Researcher: The target is the putative TonB box-like protein, with this sequence: MFYRHYKGNDYYVLGVVKQGVNPEKAKGYLSATHTETGHVQPVFLYENGFHANIDDSLILYIDTQGNYWLRPEEMFFEYVEVDGQSVRRFTPFNPRTMGGN

The starting binder is a nanobody, numbered sequentially along its chain: QVQLVESGGGLVQPGGSLRLSCVASGFSIIEDMINWFRQAPGKEREFVAGVLWKYGYIYYADSVKGRFTVSRDDAKNTVYLQMNSLKPEDTGVYYCKRIEELGVDTLWGQGTQVTVSS

The predicted pose of the binder on its target:
């Protein structure tokens, strides 16, 4: 699902990352950067989801440059104050309506 | 050409040791996950150990923990499985498996036979 950060950048959410790694179920992995710690870690690709060695529920998403990110789920969906207004940190959008017309 | 070749299997008495090798060609053993599996006659393949060296992740099945150790030789692009205190239930064909980033391809070796018997 596509999301727009309140500062204007666009991202695609791949899913929620579950705790615990069973390496026999991994079909692949990707490298993602944790937004709060800066630490790069593997996220293992299972048939039906994403798993990693994590303590918290994290949102896995990709930017327009192909970089993968991990962000605490609570933080991803929270509201922030911008110019005295409460707005979503990330707002879902339909890319079919992008293009500014 | 991308390839995995296992070797080092053989016949050994209970309590003995063997070191298996998994030689990789065409890719780096540091960048990809390398898993060891084994298969006894009439049973499904079971996970033994796995490693993703890039991040320092090493996993062992409970049945081998403390007895088996993974290591590597970067110059030979080779992963080793050191098997100590071998038991008859460790008997089987041992395979290494490559899991690449994003999971585009799965690659298995041909296997090497380990037999533990008195």
């Amino acid at each position: 699902m596509f999301y727009r950060h309140y500062k204007g950048n666009d991202y695609y959410v791949l899913g929620v990352v579950k705790q615990g790694v069973n390496p026999e179920k991994a079909k692949g992995y990707l490298s993602a950067t944790h937004t709060e710690t800066g630490h790069v870690q593997p996220v293992f690709l299972y048939e039906n989801g994403f798993h990693a060695n994590i303590d918290d529920s994290l949102i896995l998403y990709i930017d327009t440059q192909g970089n993968y990110w991990l962000r605490p789920e609570e933080m991803f969906f929270e509201y922030v104050e911008v110019d005295g207004q409460s707005v979503r940190r990330f707002t879902p959008f339909n890319p079919r309506t992008m293009g500014g017309n | 050409q991308v390839q995995l070749v296992e070797s080092g299997g053989g016949l050994v008495q209970p309590g003995g040791s063997l070191r298996l090798s998994c030689v990789a060609s065409g890719f780096s053993i540091i960048e990809d996950m390398i898993n060891w599996f084994r298969q006894a006659p009439g049973k499904e393949r079971e996970f033994v150990a796995g490693v993703l060296w890039k991040y320092g992740y090493i996993y062992y099945a409970d049945s081998v923990k403390g007895r088996f150790t993974v290591s590597r030789d970067d110059a030979k692009n080779t992963v080793y499985l050191q098997m100590n205190s071998l038991k008859p239930e460790d008997t089987g064909v041992y395979y290494c498996k490559r899991i690449e980033e994003l999971g585009v391809d799965t690659l298995w070796g041909q296997g090497t036979q380990v037999t533990v018997s008195s």

Modeller: All structures and all shifts in binding here are computed predictions, with no measurement to confirm them.

Researcher: The first step is G103S, in CDR3. Suppose I claim it binds better than the starting design. Agree or disagree?

Modeller: Disagree; predicted binding is about equal. The glycine grazes the target's K27, G28 and Y29, and serine grazes only K27 and G28. Binder Y59 gains a hydrogen bond to target N53, with no net benefit. The starting design remains the current lead.

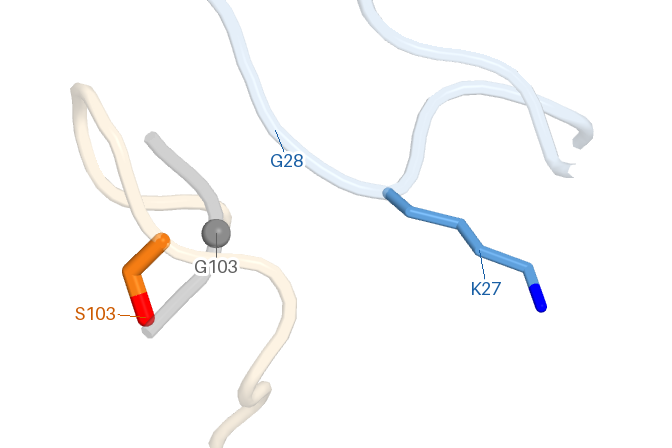
G103S beside target K27 and G28, with the old side chain gray, the new one orange and target residues blue. Dashes in these pictures mark polar contacts in a single prediction; the discussion ignores those that don't recur across predictions.

Researcher: Any binding benefit from L102V, next door?

Modeller: No predicted benefit or harm, so leucine stays. Both residues form a backbone-to-backbone hydrogen bond with target Y29, which needs no particular side chain.

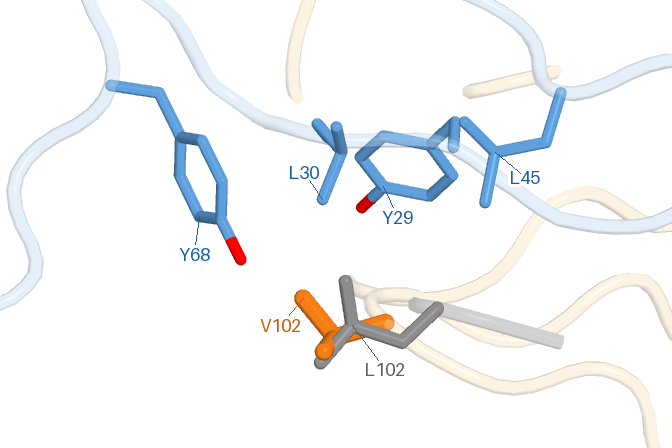
L102V with target Y29, L30, L45 and Y68.

Researcher: Does E100F, also in CDR3, make the association less stable?

Modeller: Yes, it is predicted to be less stable, and the mutation is dropped. The glutamate only brushes target G28 and Y29, yet with phenylalanine the binder has no reliable placement. A bulky nonpolar ring may disturb the loop.

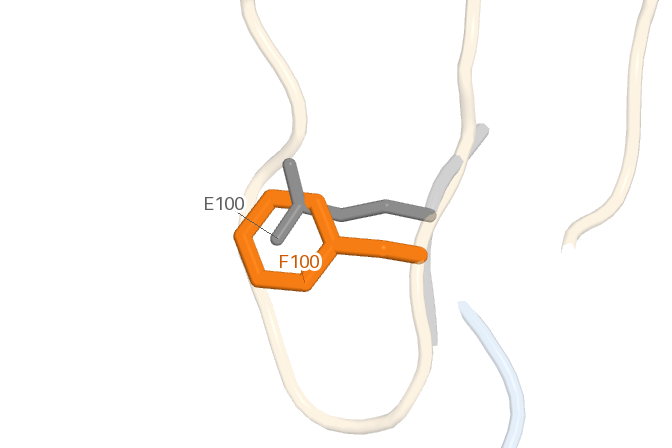
E100F, with no target residue near enough to show.

Researcher: Gain, loss or no change from E100Q?

Modeller: No real change is predicted, so the current lead stands. Glutamine brushes target G28 and Y29 just as glutamate does, keeping a similar size and polarity without the charge.

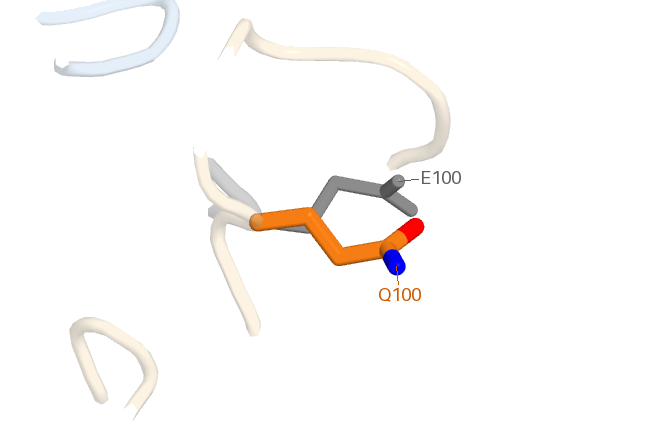
E100Q, with no target residue within drawing range.

Researcher: What happens to binding with E101R, one position along?

Modeller: It is expected to stay put, and the mutation is not kept. Both side chains rest against target Y29, so charge seems to matter little to that contact in this design.

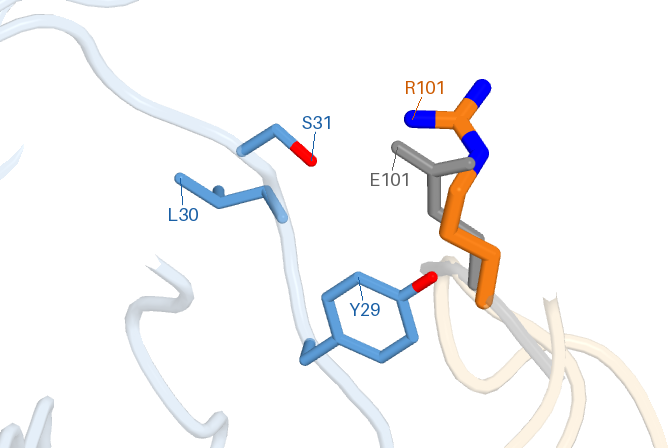
E101R with target Y29, L30 and S31.

Researcher: Rate L52K, in CDR2: helps, hurts or neutral?

Modeller: It hurts predicted binding badly and is discarded. The leucine nestles against the target's Y29, P42 and F44, while the lysine variant has no dependable bound structure. Burying a charge among those rings would probably cost too much, as it must give up its surrounding water.

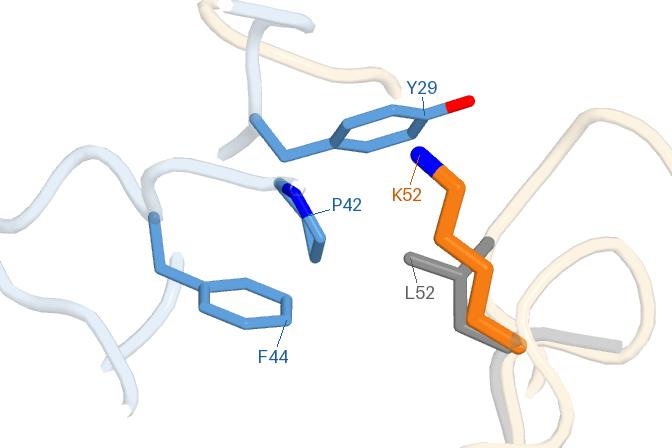
L52K laid onto the earlier design's pose, with target Y29, P42 and F44.

Researcher: Say I claim that L102G binds better than the current lead. Do you agree?

Modeller: I agree; it is predicted to bind better and becomes the current lead. The backbone hydrogen bond with target Y29 persists, so the contacts don't explain the gain. Glycine may let CDR3 adopt a shape that leucine and valine both resist.

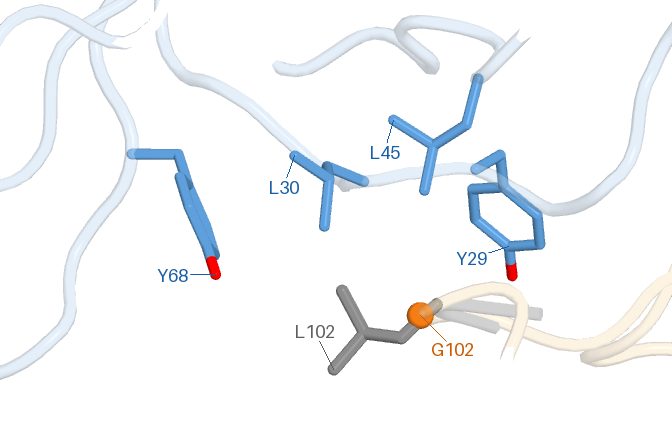
L102G with target Y29, L30, L45 and Y68.

Researcher: Does V104L, further along CDR3, bring any benefit?

Modeller: Neither benefit nor harm is predicted, so valine stays. It has no consistent target contact here, and the longer leucine only skims target K27 and L45, apparently too lightly to matter.

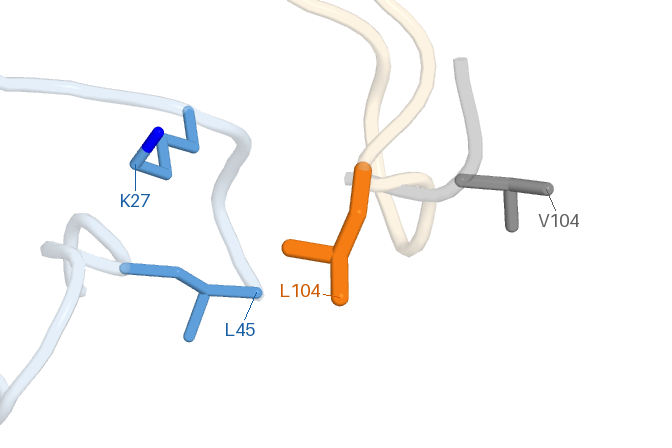
V104L with target K27 and L45.

Researcher: Now that position 102 is glycine, does E101R destabilize the complex?

Modeller: Yes, the modelled association weakens, and the mutation is dropped. Arginine still lies against target Y29, as glutamate does, so the contacts offer no explanation. The same mutation was neutral beside leucine, which suggests its effect depends on the surrounding loop.

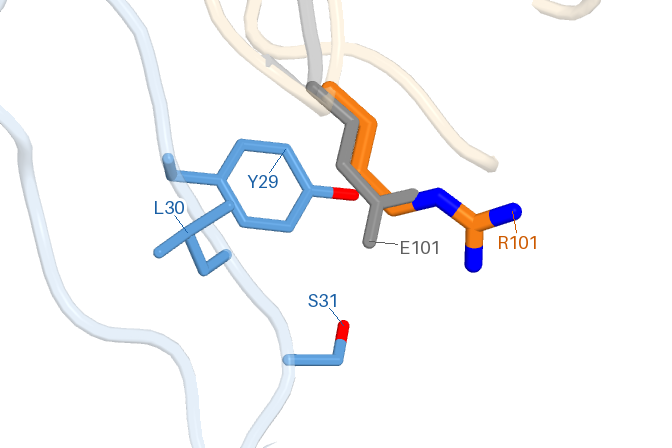
E101R in the G102 design, with target Y29, L30 and S31.

Researcher: Is I99F, in CDR3, a gain, a loss or no change?

Modeller: A predicted loss, so isoleucine stays. It fits against target A26, K27 and G28, whereas phenylalanine loses A26. Binder M33 gains contact with target Y29, but binder N35 loses its hydrogen bond to the target's P23 backbone, and framework F37 leaves target E24. The larger ring probably shifts how the nanobody sits.

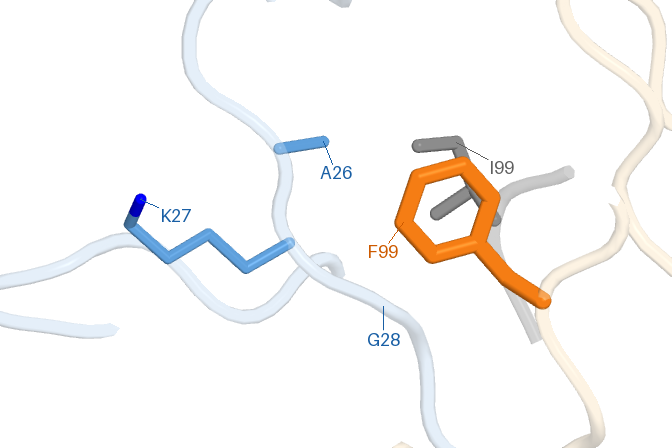
I99F with target A26, K27 and G28.

Researcher: How does binding respond to Y55S, in CDR2?

Modeller: It is predicted to fall sharply, and the mutation is rejected. The tyrosine lies along target V40, Q41 and P42 and hydrogen-bonds to target S31. With serine, the complex can't be modelled with confidence. Serine keeps a hydroxyl but presumably lacks the reach and surface to do either job.

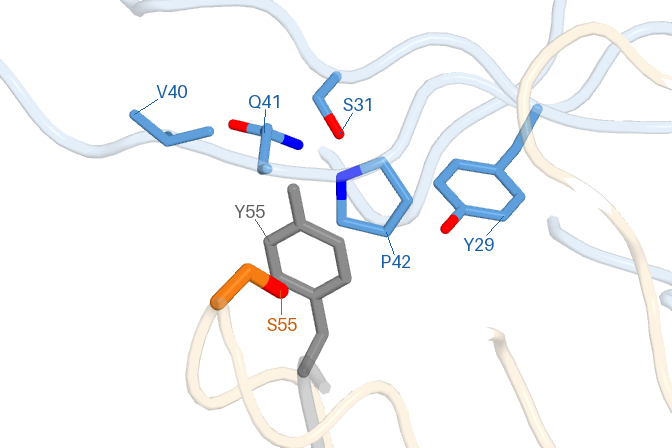
Y55S with target Y29, S31, V40, Q41 and P42.

Researcher: Does E101H help, hurt or do neither?

Modeller: It helps predicted binding and joins L102G in the current lead. Glutamate rests only on target Y29; histidine keeps that contact, adds target L30 and hydrogen-bonds to target S31. Its compact ring offers both a flat face and polar nitrogens, which may suit this spot better than glutamate or arginine. Binder Y55 also gains contact with target Y29, and binder V104 settles against target K27 and L45.

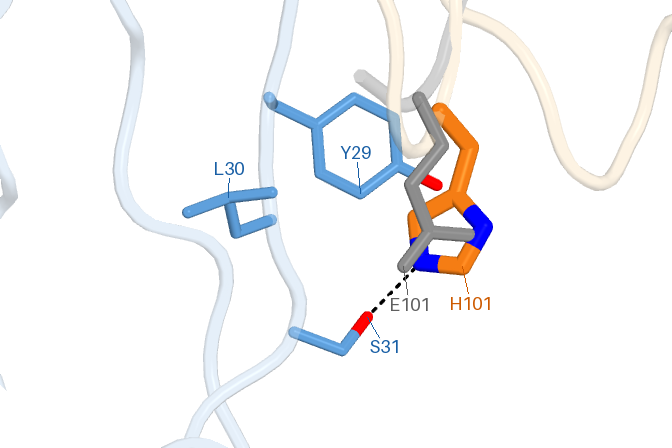
E101H with target Y29, L30 and S31.

Researcher: Suppose I claim that N35D, in CDR1, beats the current lead. Agree or disagree?

Modeller: Disagree; predicted binding is far worse, so asparagine stays. It hydrogen-bonds to the target's P23 backbone, which aspartate hardly reaches. A proline backbone offers only an acceptor, and charged aspartate has no side-chain hydrogen to donate. Repulsion from target E24 may add to the cost. Binder V104 also loses its hold on target K27 and L45.

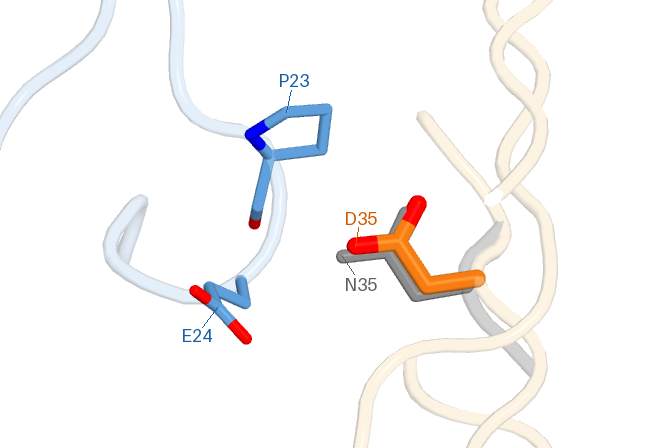
N35D with target P23 and E24.

Researcher: Is there any benefit from G103V?

Modeller: None; it is a large predicted liability and is dropped. Glycine lightly touches target K27, G28, Y29 and L45, and valine only K27 and G28. Such faint contacts hardly explain the loss. Since serine was tolerated in the starting design, valine's branched bulk may strain the loop.

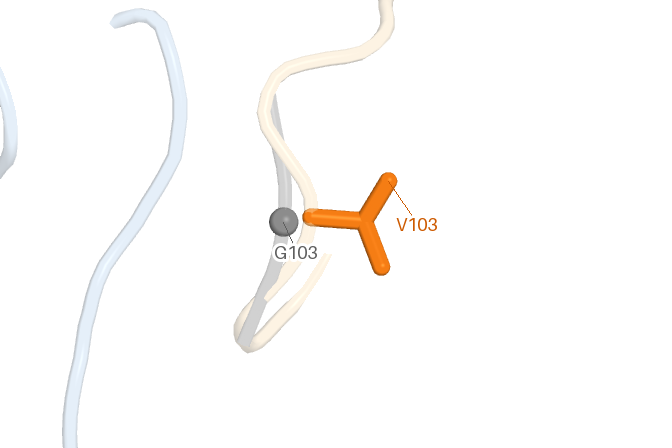
G103V, with no target residue close enough to appear.

Researcher: Does V104I make the association less stable?

Modeller: No, predicted stability is about the same, and the current lead is unchanged. Both branched, nonpolar side chains sit against target K27 and L45, and the extra carbon seems to add little.

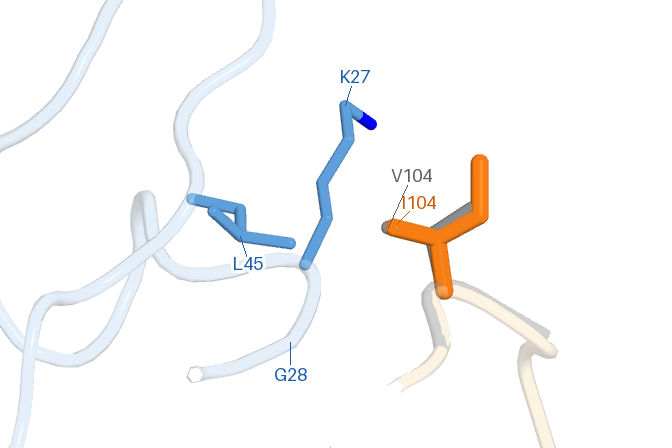
V104I with target K27, G28 and L45.

Researcher: And V104K: gain, loss or no change?

Modeller: A large predicted loss, so valine stays. Lysine gives up target L45 and only grazes target K27, and binder E100 loses the backbone hydrogen bond it makes with target Y29 in the current lead. A positive charge probably sits poorly between a leucine and another lysine.

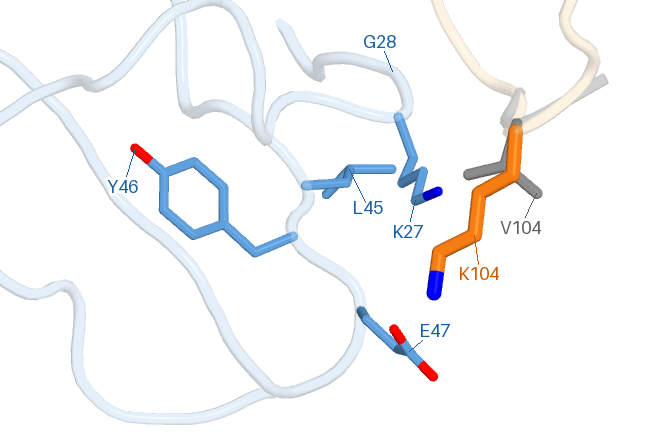
V104K with target K27, G28, L45, Y46 and E47.

Researcher: What happens to binding in the I99Y variant?

Modeller: It is expected to drop steeply, and the mutation is discarded. Isoleucine now contacts target A26 and G28, while tyrosine meets K27 instead. Binder N35 loses its bond to target P23, and both the Y55 contact and the E100 backbone bond with target Y29 disappear. As with phenylalanine, the ring seems too large for this space.

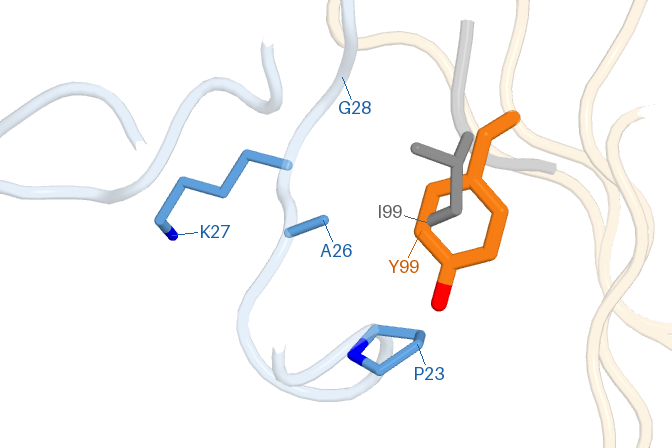
I99Y with target P23, A26, K27 and G28.

Researcher: How do you rate E100Q on the current lead?

Modeller: It helps predicted binding and is carried forward. Both residues make the backbone hydrogen bond with target Y29, so the contacts leave the gain unexplained. This mutation was neutral when position 100 only brushed the target; shedding the charge may pay off once the loop sits more snugly.

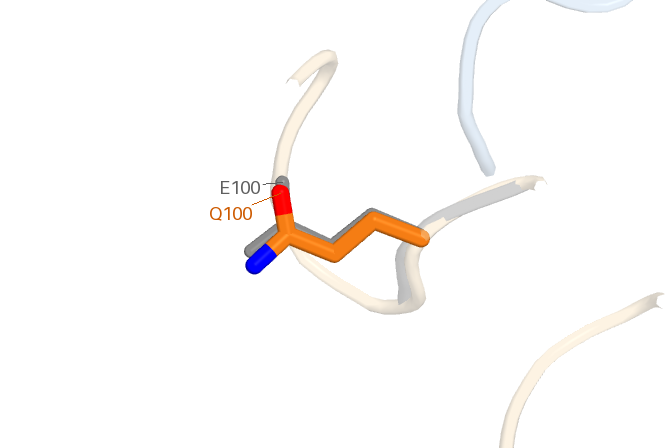
E100Q in the H101 and G102 design, with no target residue near enough to draw.

Researcher: Which design comes out best overall?

Modeller: The one combining L102G, E101H and E100Q, all in CDR3. It is predicted to bind far better than the starting design, with a confidently modelled interface.

Its sequence is: QVQLVESGGGLVQPGGSLRLSCVASGFSIIEDMINWFRQAPGKEREFVAGVLWKYGYIYYADSVKGRFTVSRDDAKNTVYLQMNSLKPEDTGVYYCKRIQHGGVDTLWGQGTQVTVSS

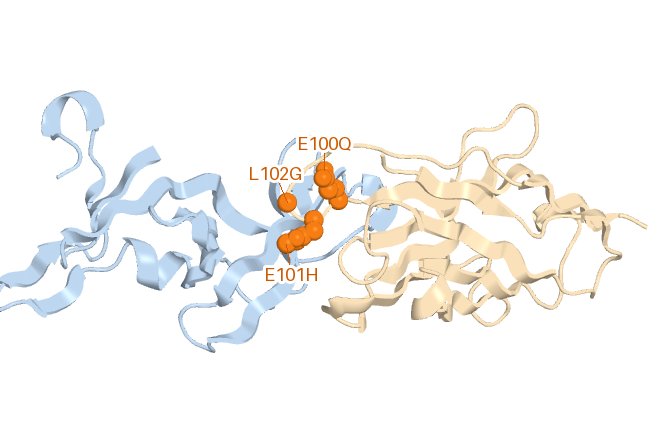
The whole final complex, with the target pale blue, the binder pale orange and side chains that differ from the start as orange spheres.

Researcher: So what does this target want from a binder?

Modeller: The predictions favor nonpolar cover for the target's Y29, P42 and F44, supplied by binder L52, and a large aromatic at binder position 55 that also hydrogen-bonds to target S31. Binder position 35 seems to need a hydrogen-bond donor for the target's P23 backbone. Binder E31, M33, F37, F47, Y57 and Y59 also line the interface, though their preferences are untested.

In CDR3, they favor backbone hydrogen bonds to target Y29 from Q100 and G102, with H101 reaching target L30 and S31. Position 99 suits isoleucine against target A26 and G28, position 103 a very small residue, and position 104 an aliphatic side chain against target K27 and L45.

They disfavor lysine at binder positions 52 and 104, aspartate at 35, serine at 55, aromatic rings at 99 and 100, valine at 103, and arginine at 101 beside G102. A mutation that looks neutral is worth revisiting once its neighbors change, as its predicted effect can move either way.